The surface this antibody covers is a patch of helix and loop on a bacterial CBS domain-containing protein. One side is charged and mostly acidic, while the other offers exposed backbone and small hydrophobic side chains.

The target sequence: MPIGEICNREVVVADTSLSVTEAAGLMRTHHVGDLVIVEDRGGRRHPVGILTDRDIAVEVVAAGVNPEALTAGDIMAAELATLGESEGLYEALRYMRDKGVRRMPVVDGDGALVGILTLDDLLTLFAEELTNVAKLLSRERQHETDVRR

The starting antibody, as heavy and light variable domains: VH: EVQLQESGPSLVKPSQTLSLTCSVTGDSITSDSWSWIRKFPGNKLEYMGYISYSGRTRYHPSLKSRISITRDTSKNQHYLQLSSVTTEDTATYYCANLGYDYWGEGTLVTVSA VL: DIVLTQSPATLSVTPGDSVSLSCRASQSISNYLHWYQQKSHESPRLLIKYASTLLSGIPSRFSGSGSGTDFTLSINSVETEDFGMYFCQQGNTLNLTFGGGTKLEIK

Computed backbone of the complex, before any changes:
């Protein structure tokens, strides 16, 4: 199953030039703990980093550094791992495990942002599939009971 | 209580790599960011860089080609390496957490032939 | 890099005198200026953060003022335990810098 079909396409994004203060405001407004940081390349948004509320709390606020003078680009992680939208779920999960991350941006063939794949979304998907299997087993038992009557 | 202690050789020859260890007790190094600062003989302080709770490093631009800060989370230690040292790198080296104002005792490293 | 210029380099006083130490930044740092004390053979100690906020346990004879580029640390009635080095440090950028220091010494 291509992960582009199952990823969450509602991604809260920010440009690298957004101030850290404004980034915290976006996190509050959208009730998220992280932002995908993007750059515009040819009219398309390309992910270049992730900024988290813990990054702001630990590396800026607790350190006595001015959040209004810093941008998302200044404090975001320098390396960003991404998944291709055509990659299979199995390979994607292995890659996320190998990178030790609970979420990863999903990109198209040009590197432009398509969505985000999160462990929480995957657990929800797996729970739904397990429910469907249970319903299949229940329907099979009902069919068998009906035939004997 | 959090305590920091620097350790390593007190004498390093020019062109070699200076290597120091900061041992942290009382807290996990993965819960905060940890910095290296040095004080030169003229009482000038220089912020060298840090390693974040996530393992991300940031270095002062003047040192970027020579400095490396790493960690071993199983030993609760972080490390400073400064390559290609000269006599101008003679200083007292501190590891610190600036947010909580935690400082090690400092260790004097002399670079001389 | 943001340069912090401290003056005077040395200040010789008698216990009981009141003094002011200056820190000037090469560009605006808002109130992201912190003051440290370092006595002989000791590690630095934070006295004041954000230009004027005195840390718990620091004597009230210490105070700070200023914003933007000009900052002052004041000590009202210097005590013998106050002699040592004083450094300002800016947190306006992640490339933290310290001032050159002011030595407070007994006359």
């Amino acid at each position: 199953m291509p992960i582009g079909e199952i990823c969450n396409r509602e991604v809260v994004v920010a440009d690298t030039s957004l101030s850290v203060t404004e980034a915290a405001g976006l996190m509050r407004t959208h009730h998220v703990g992280d932002l995908v940081i993007v750059e515009d390349r040819g009219g398309r948004r390309h992910p270049v980093g992730i900024l988290t509320d813990r990054d702001i709390a630990v590396e800026v606020v607790a350190a006595g550094v001015n959040p209004e003078a810093l941008t998302a680009g200044d404090i975001m992680a320098a390396e960003l791992a991404t998944l291709g939208e055509s990659e299979g779920l199995y390979e994607a999960l292995r890659y996320m495990r190998d990178k030790g991350v609970r979420r990863m941006p999903v990109v198209d063939g040009d590197g432009a942002l398509v969505g985000i794949l999160t462990l929480d979304d995957l657990l929800t998907l797996f729970a739904e599939e397990l429910t469907n299997v249970a319903k299949l087993l229940s329907r099979e038992r009902q069919h068998e009971t009906d035939v004997r009557r | 209580e959090v305590q920091l202690q620097e350790s390593g050789p007190s004498l390093v020859k020019p062109s070699q790599t200076l290597s120091l260890t900061c041992s942290v007790t009382g807290d996990s190094i993965t819960s905060d960011s940890w910095s290296w600062i040095r004080k030169f003989p003229g009482n000038k302080l220089e912020y060298m860089g840090y390693i974040s709770y996530s393992g991300r490093t940031r270095y002062h631009p003047s040192l970027k080609s020579r400095i490396s800060i790493t960690r071993d989370t199983s030993k609760n230690q972080h490390y400073l390496q400064l390559s290609s040292v000269t006599t101008e790198d003679t200083a007292t080296y501190y590891c610190a957490n600036l947010g909580y104002d935690y400082w090690g005792e400092g260790t004097l490293v002399t670079v001389s032939a | 890099d943001i340069v912090l210029t401290q003056s005077p380099a040395t200040l010789s006083v008698t216990p009981g005198d009141s003094v002011s130490l200056s820190c000037r930044a090469s560009q605006s740092i808002s109130n992201y200026l912190h003051w440290y004390q370092q006595k002989s053979h000791e590690s630095p100690r934070l006295l004041i953060k954000y230009a004027s906020t005195l840390l718990s346990g620091i004597p009230s004879r210490f105070s700070g003022s200023g914003s933007g580029t000009d900052f002052t640390l004041s000590i009202n009635s210097v005590e013998t335990e106050d002699f040592g080095m004083y450094f300002c440090q800016q947190g306006n950028t992640l490339n933290l810098t310290f001032g050159g220091g002011t030595k407070l010494e007994i006359k």

Numbering runs sequentially along each chain. Antibody residues are marked heavy or light, and unmarked residues belong to the target. At the start, the heavy chain meets R54, D55, E59 and D74, mainly through CDR-H2, while the light chain covers G64 to P67. All structures and outcomes here are computed predictions, untested by experiment. Each variant is compared with the parent, the best design so far.

Heavy S33 grazes V58 and E59, light N92 hydrogen-bonds to N66, and light T93 brushes V65 and L70. Does heavy S33→N + light N92→Q + light T93→N disrupt association?

Result: No, predicted association improves, and this becomes the parent. Heavy N33 rests against E59, light Q92 keeps the N66 bond while reaching A69, and light N93 stays peripheral. The added packing may help, although light L94 loses touch with I75.

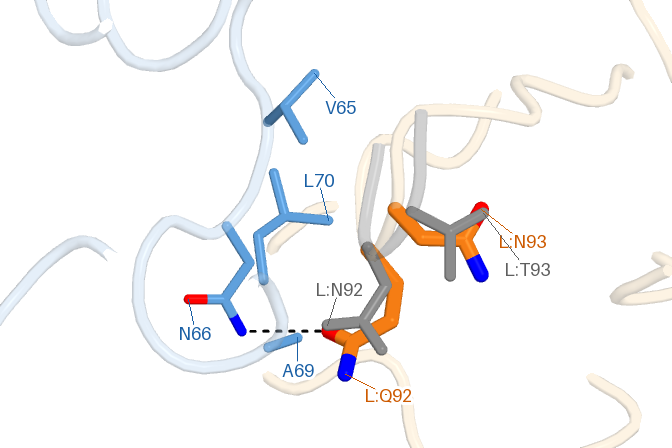
Light N92→Q + light T93→N near V65, N66, A69 and L70, with old side chains gray, new ones orange and target residues blue. In every panel, a dashed line is a polar contact in that particular model; only those that persist from model to model count as bonds in the text.

Heavy S52 lies against E59, heavy R56 forms salt bridges with D55 and E59, and light Y32 spans G64 to P67. With heavy S52→K + heavy R56→Y + light Y32→V, does binding drop?

Result: Yes, predicted binding drops sharply. Heavy K52 takes over both salt bridges and heavy Y56 touches A77 and V101, but light V32 covers only V65 and N66. Moving the charge and losing the light chain's broad ring could each contribute.

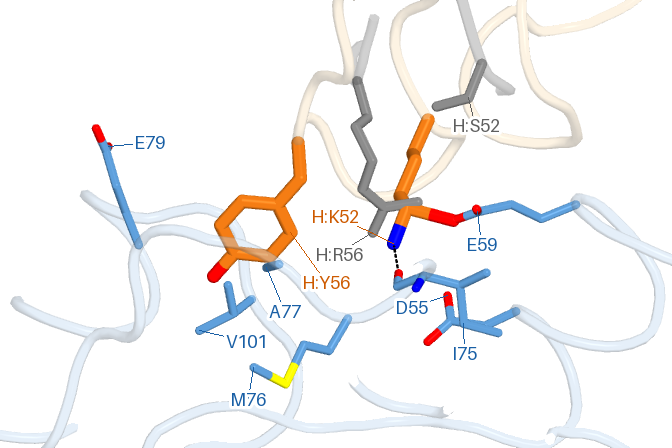
Heavy S52→K + heavy R56→Y near D55, E59, I75, A77 and V101.

Heavy R58 hydrogen-bonds to the D74 backbone, while light Y32 lies along the stretch around V65. Is heavy R58→Q + light Y32→Q affinity-enhancing, affinity-reducing or affinity-neutral?

Result: Strongly affinity-reducing, by prediction. No reliable bound arrangement emerges, so there are no new contacts to read. Glutamine plausibly lacks both arginine's charged reach and tyrosine's flat face.

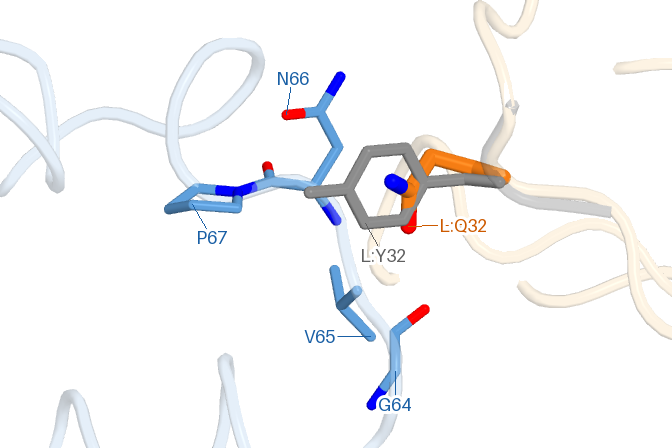
Light Y32→Q, overlaid on the parent's pose, beside G64 to P67.

Heavy S52 and heavy R58 touch E59 and the D74 backbone, respectively. How would an antibody carrying heavy S52→D + heavy R58→K fare?

Result: Likely far worse than the parent. Heavy K58 preserves the backbone bond, but heavy D52 puts a negative charge beside E59. Repulsion is a reasonable explanation, though the two changes are not separated.

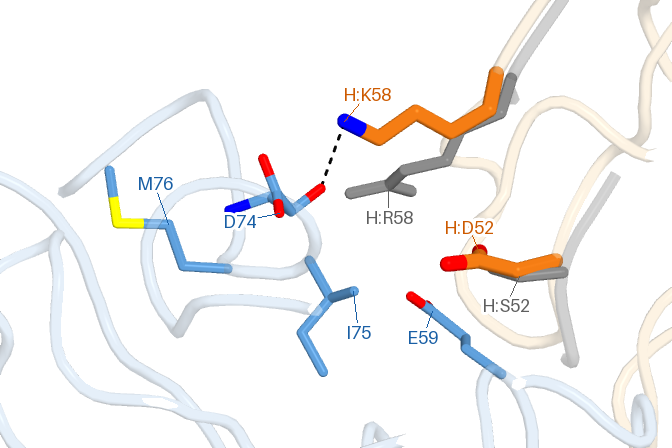
Heavy S52→D + heavy R58→K near E59, D74, I75 and M76.

Heavy N33 touches E59, light Q92 meets N66 and A69, and heavy Y100 has no lasting target contact. Where does heavy N33→S + heavy Y100→M + light Q92→N rank?

Result: About level in predicted binding, so the parent stays. Heavy S33 only skims the target, light N92 holds just N66, and heavy M100 remains unengaged. New packing by heavy Y53 against E59, and heavy L98 against E59 and A63, may offset the losses.

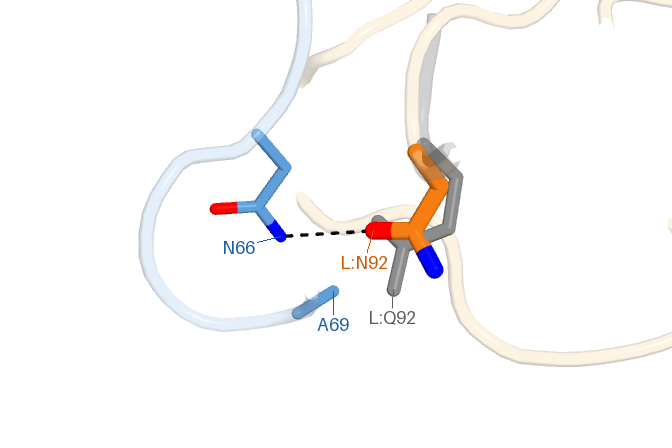
Light Q92→N beside N66 and A69.

In CDR-H1, heavy S31 scarcely reaches R54, and heavy N33 leans on E59. Is heavy S31→E + heavy N33→S beneficial, detrimental or neutral?

Result: Neutral in the prediction, and not carried forward. Heavy E31 gains a salt bridge and a backbone hydrogen bond with R54, while heavy S33 loosens the E59 contact and light Q92 leaves A69. Gains and losses may cancel.

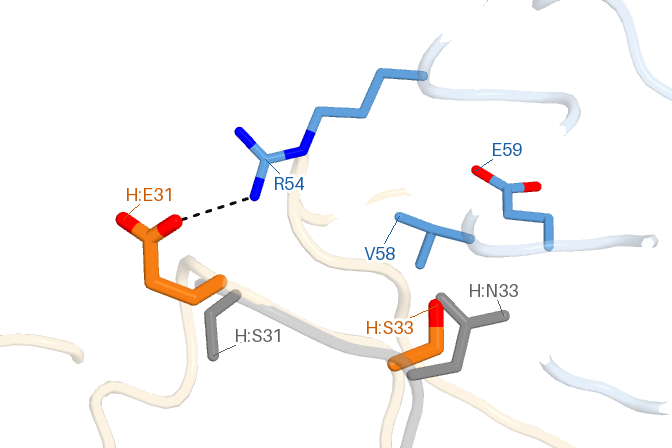
Heavy S31→E + heavy N33→S near R54, V58 and E59.

Light Y32 covers G64 to P67, and light G91 bonds backbone to backbone with N66. Does light Y32→H + light G91→V disrupt association?

Result: Yes, modelled association weakens. Light V91 keeps the backbone bond and adds contact with G64, but light H32 touches only N66, and light H34 loses its bond to G64. The smaller ring's reduced coverage is one plausible cause.

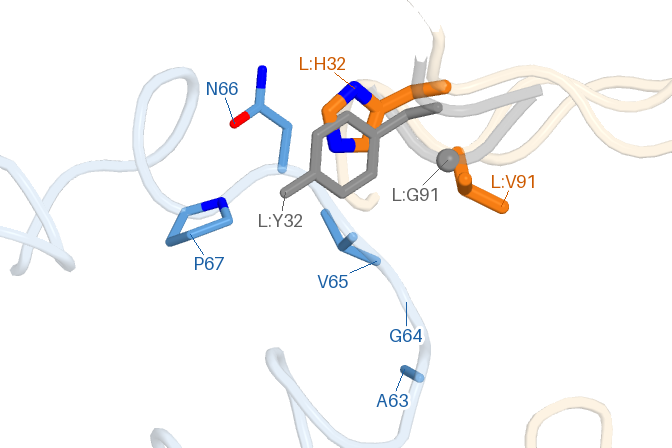
Light Y32→H + light G91→V along A63 to P67.

Heavy S54 makes no consistent contact, while light H34 hydrogen-bonds to the G64 backbone. Does binding fall with heavy S54→N + light H34→Y?

Result: No, it is predicted to hold steady, and the parent remains. Heavy N54 just brushes D55 and E59. Light Y34 rests on G64 and keeps the hydrogen bond, suggesting that either polar ring can do this job.

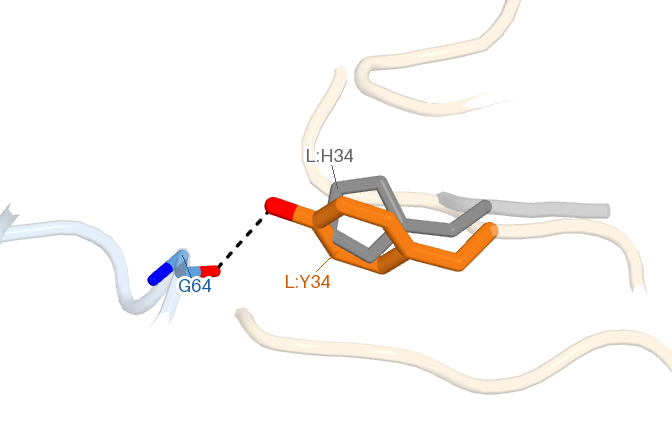
Light H34→Y beside G64.

Heavy R58 holds the D74 backbone, light Y32 lies over G64 to P67, and light N93 grazes V65 and L70. Does heavy R58→Y + light Y32→E + light N93→D enhance affinity, reduce it or leave it alone?

Result: Computed affinity is greatly reduced, and the antibody cannot be placed with confidence. Removing a positive charge and adding two negative ones probably suits this acidic site poorly, and lost ring packing may compound that.

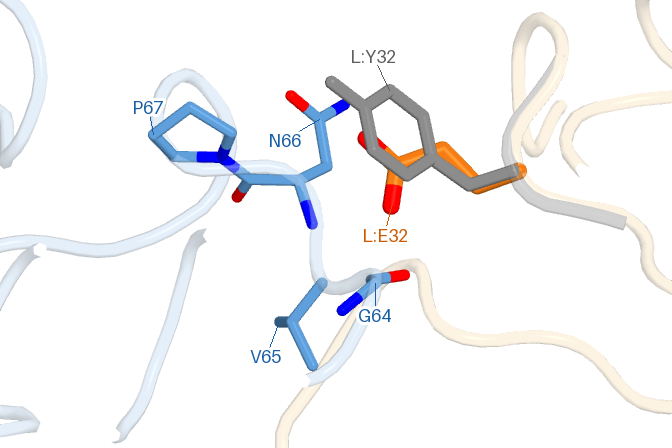
Light Y32→E, superimposed on the parent's pose, near G64 to P67.

Heavy Y53 nestles against R54, D55 and V58, hydrogen-bonding to both the side chain and backbone of D55. Light Q92 meets N66 and A69. How would heavy Y53→W + light Q92→T fare?

Result: Likely much worse than the parent, with no dependable pose. Tryptophan is bulkier and lacks tyrosine's hydroxyl, while threonine may be too short to reach N66. Either could matter.

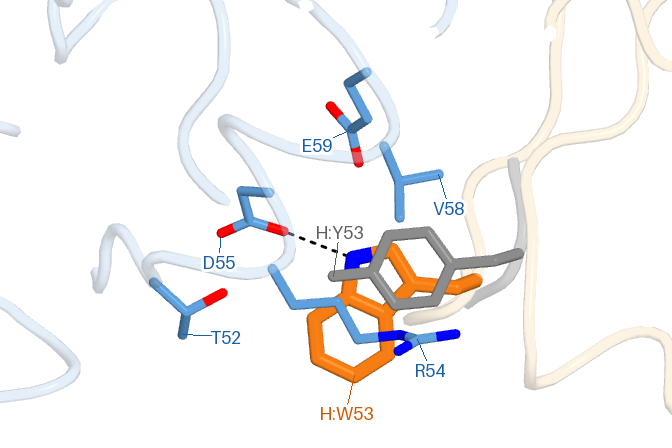
Heavy Y53→W among T52, R54, D55, V58 and E59.

Heavy N33 contacts E59, heavy R58 bonds to the D74 backbone, and light Q92 reaches N66 and A69. How should heavy N33→S + heavy R58→H + light Q92→N rank?

Result: Below the parent in predicted binding. Heavy H58 makes no stable contact, heavy S33 only grazes the target, and light N92 gives up A69. The latter two changes are tolerated alongside heavy Y100→M, so suspicion falls on losing the arginine.

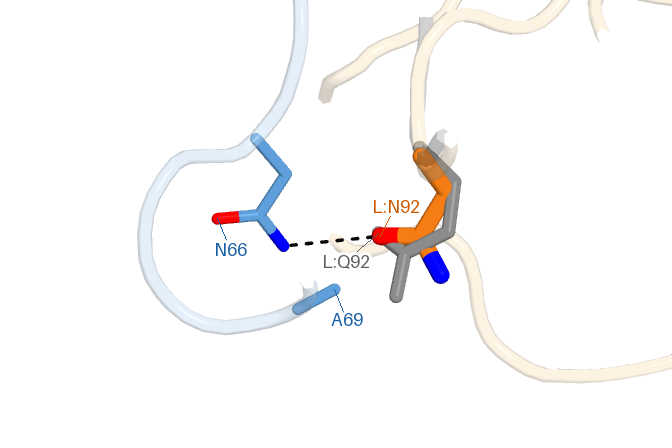
Light Q92→N with N66 and A69.

Heavy S31 sits at the edge of R54, and heavy Y100 has no regular partner on the target. Which label fits heavy S31→E + heavy Y100→L: beneficial, detrimental or neutral?

Result: Predicted to be beneficial, making this the new parent. Heavy E31 pairs with the oppositely charged R54. Heavy L100 makes no steady contact, but heavy L98 now touches E59 and A63, and heavy N33 bonds to the V58 backbone. Together these gains seem to outweigh losses that include heavy R56's bridge to D55.

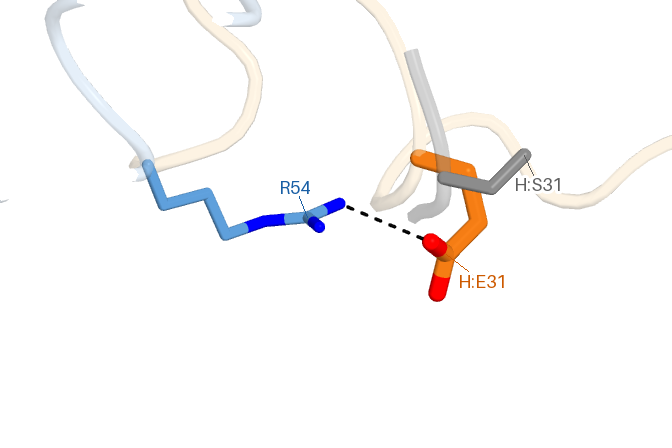
Heavy S31→E beside R54.

Heavy D101 has no persistent target contact, and light Q92 still meets N66 and A69. Does heavy D101→E + light Q92→N disrupt association?

Result: No, predicted association is essentially unaffected, and the parent is kept. Heavy E101 stays unengaged, and light N92 retains the N66 bond without touching A69. That extra packing therefore looks dispensable.

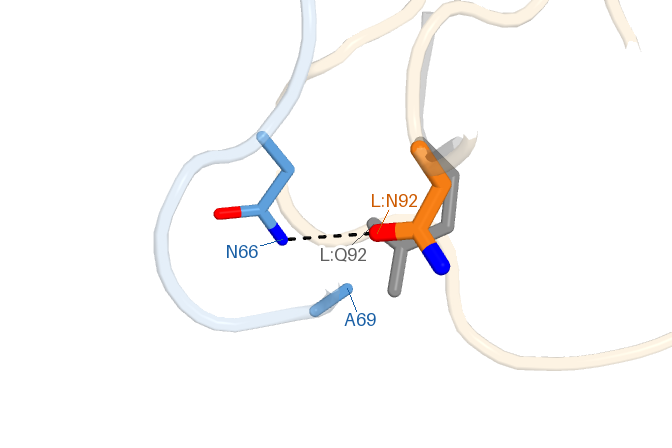
Light Q92→N next to N66 and A69.

Heavy S54 lacks a steady partner, and light G91 meets N66 through its backbone alone. Does binding drop with heavy S54→K + light G91→M?

Result: No, predicted binding climbs, and both changes are kept. Heavy K54 forms a salt bridge with D55 and touches A77. Light M91 lies against G64 and V65 while preserving the backbone bond, and heavy R58 gains a salt bridge with D74. Better charge pairing and packing probably outweigh losses such as light H34's bond to G64 and light Y32's contact with P67.

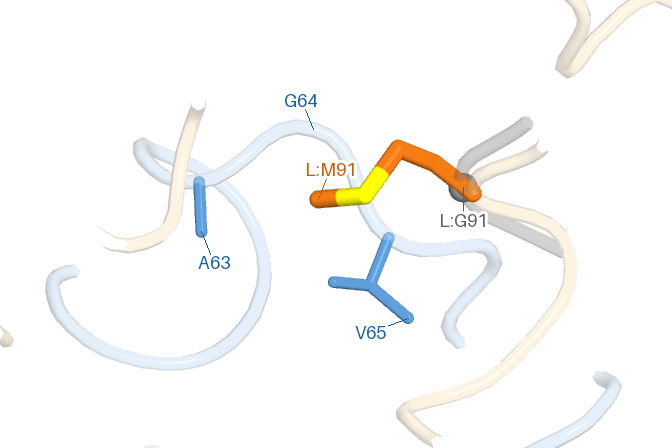
Light G91→M beside A63, G64 and V65.

This last variant is the best overall and is predicted to bind far better than the start. It carries heavy S31→E + heavy S33→N + heavy S54→K + heavy Y100→L + light G91→M + light N92→Q + light T93→N.

Its sequence: VH: EVQLQESGPSLVKPSQTLSLTCSVTGDSITEDNWSWIRKFPGNKLEYMGYISYKGRTRYHPSLKSRISITRDTSKNQHYLQLSSVTTEDTATYYCANLGLDYWGEGTLVTVSA VL: DIVLTQSPATLSVTPGDSVSLSCRASQSISNYLHWYQQKSHESPRLLIKYASTLLSGIPSRFSGSGSGTDFTLSINSVETEDFGMYFCQQMQNLNLTFGGGTKLEIK

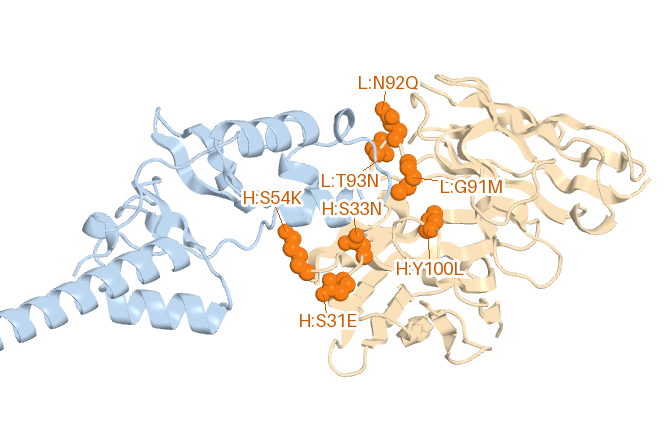
The final complex, with the target pale blue, the antibody pale orange and side chains that differ from the start as orange spheres.

On the charged side of this target, the predictions favor matching each charge with its opposite: heavy E31 for R54, heavy K54 for D55, heavy R56 for E59 and heavy R58 for D74. Heavy Y50 and heavy Y53 add rings that both pack and hydrogen-bond. On the other side, they favor a broad aromatic at light 32, hydrophobic side chains at light 91 and light 94 around V65, and an amide at light 92 for N66.

They argue against an acid at heavy 52, a shorter or uncharged residue at heavy 58, and replacing light Y32 or heavy Y53. Because every variant combines changes, each of these preferences remains an inference.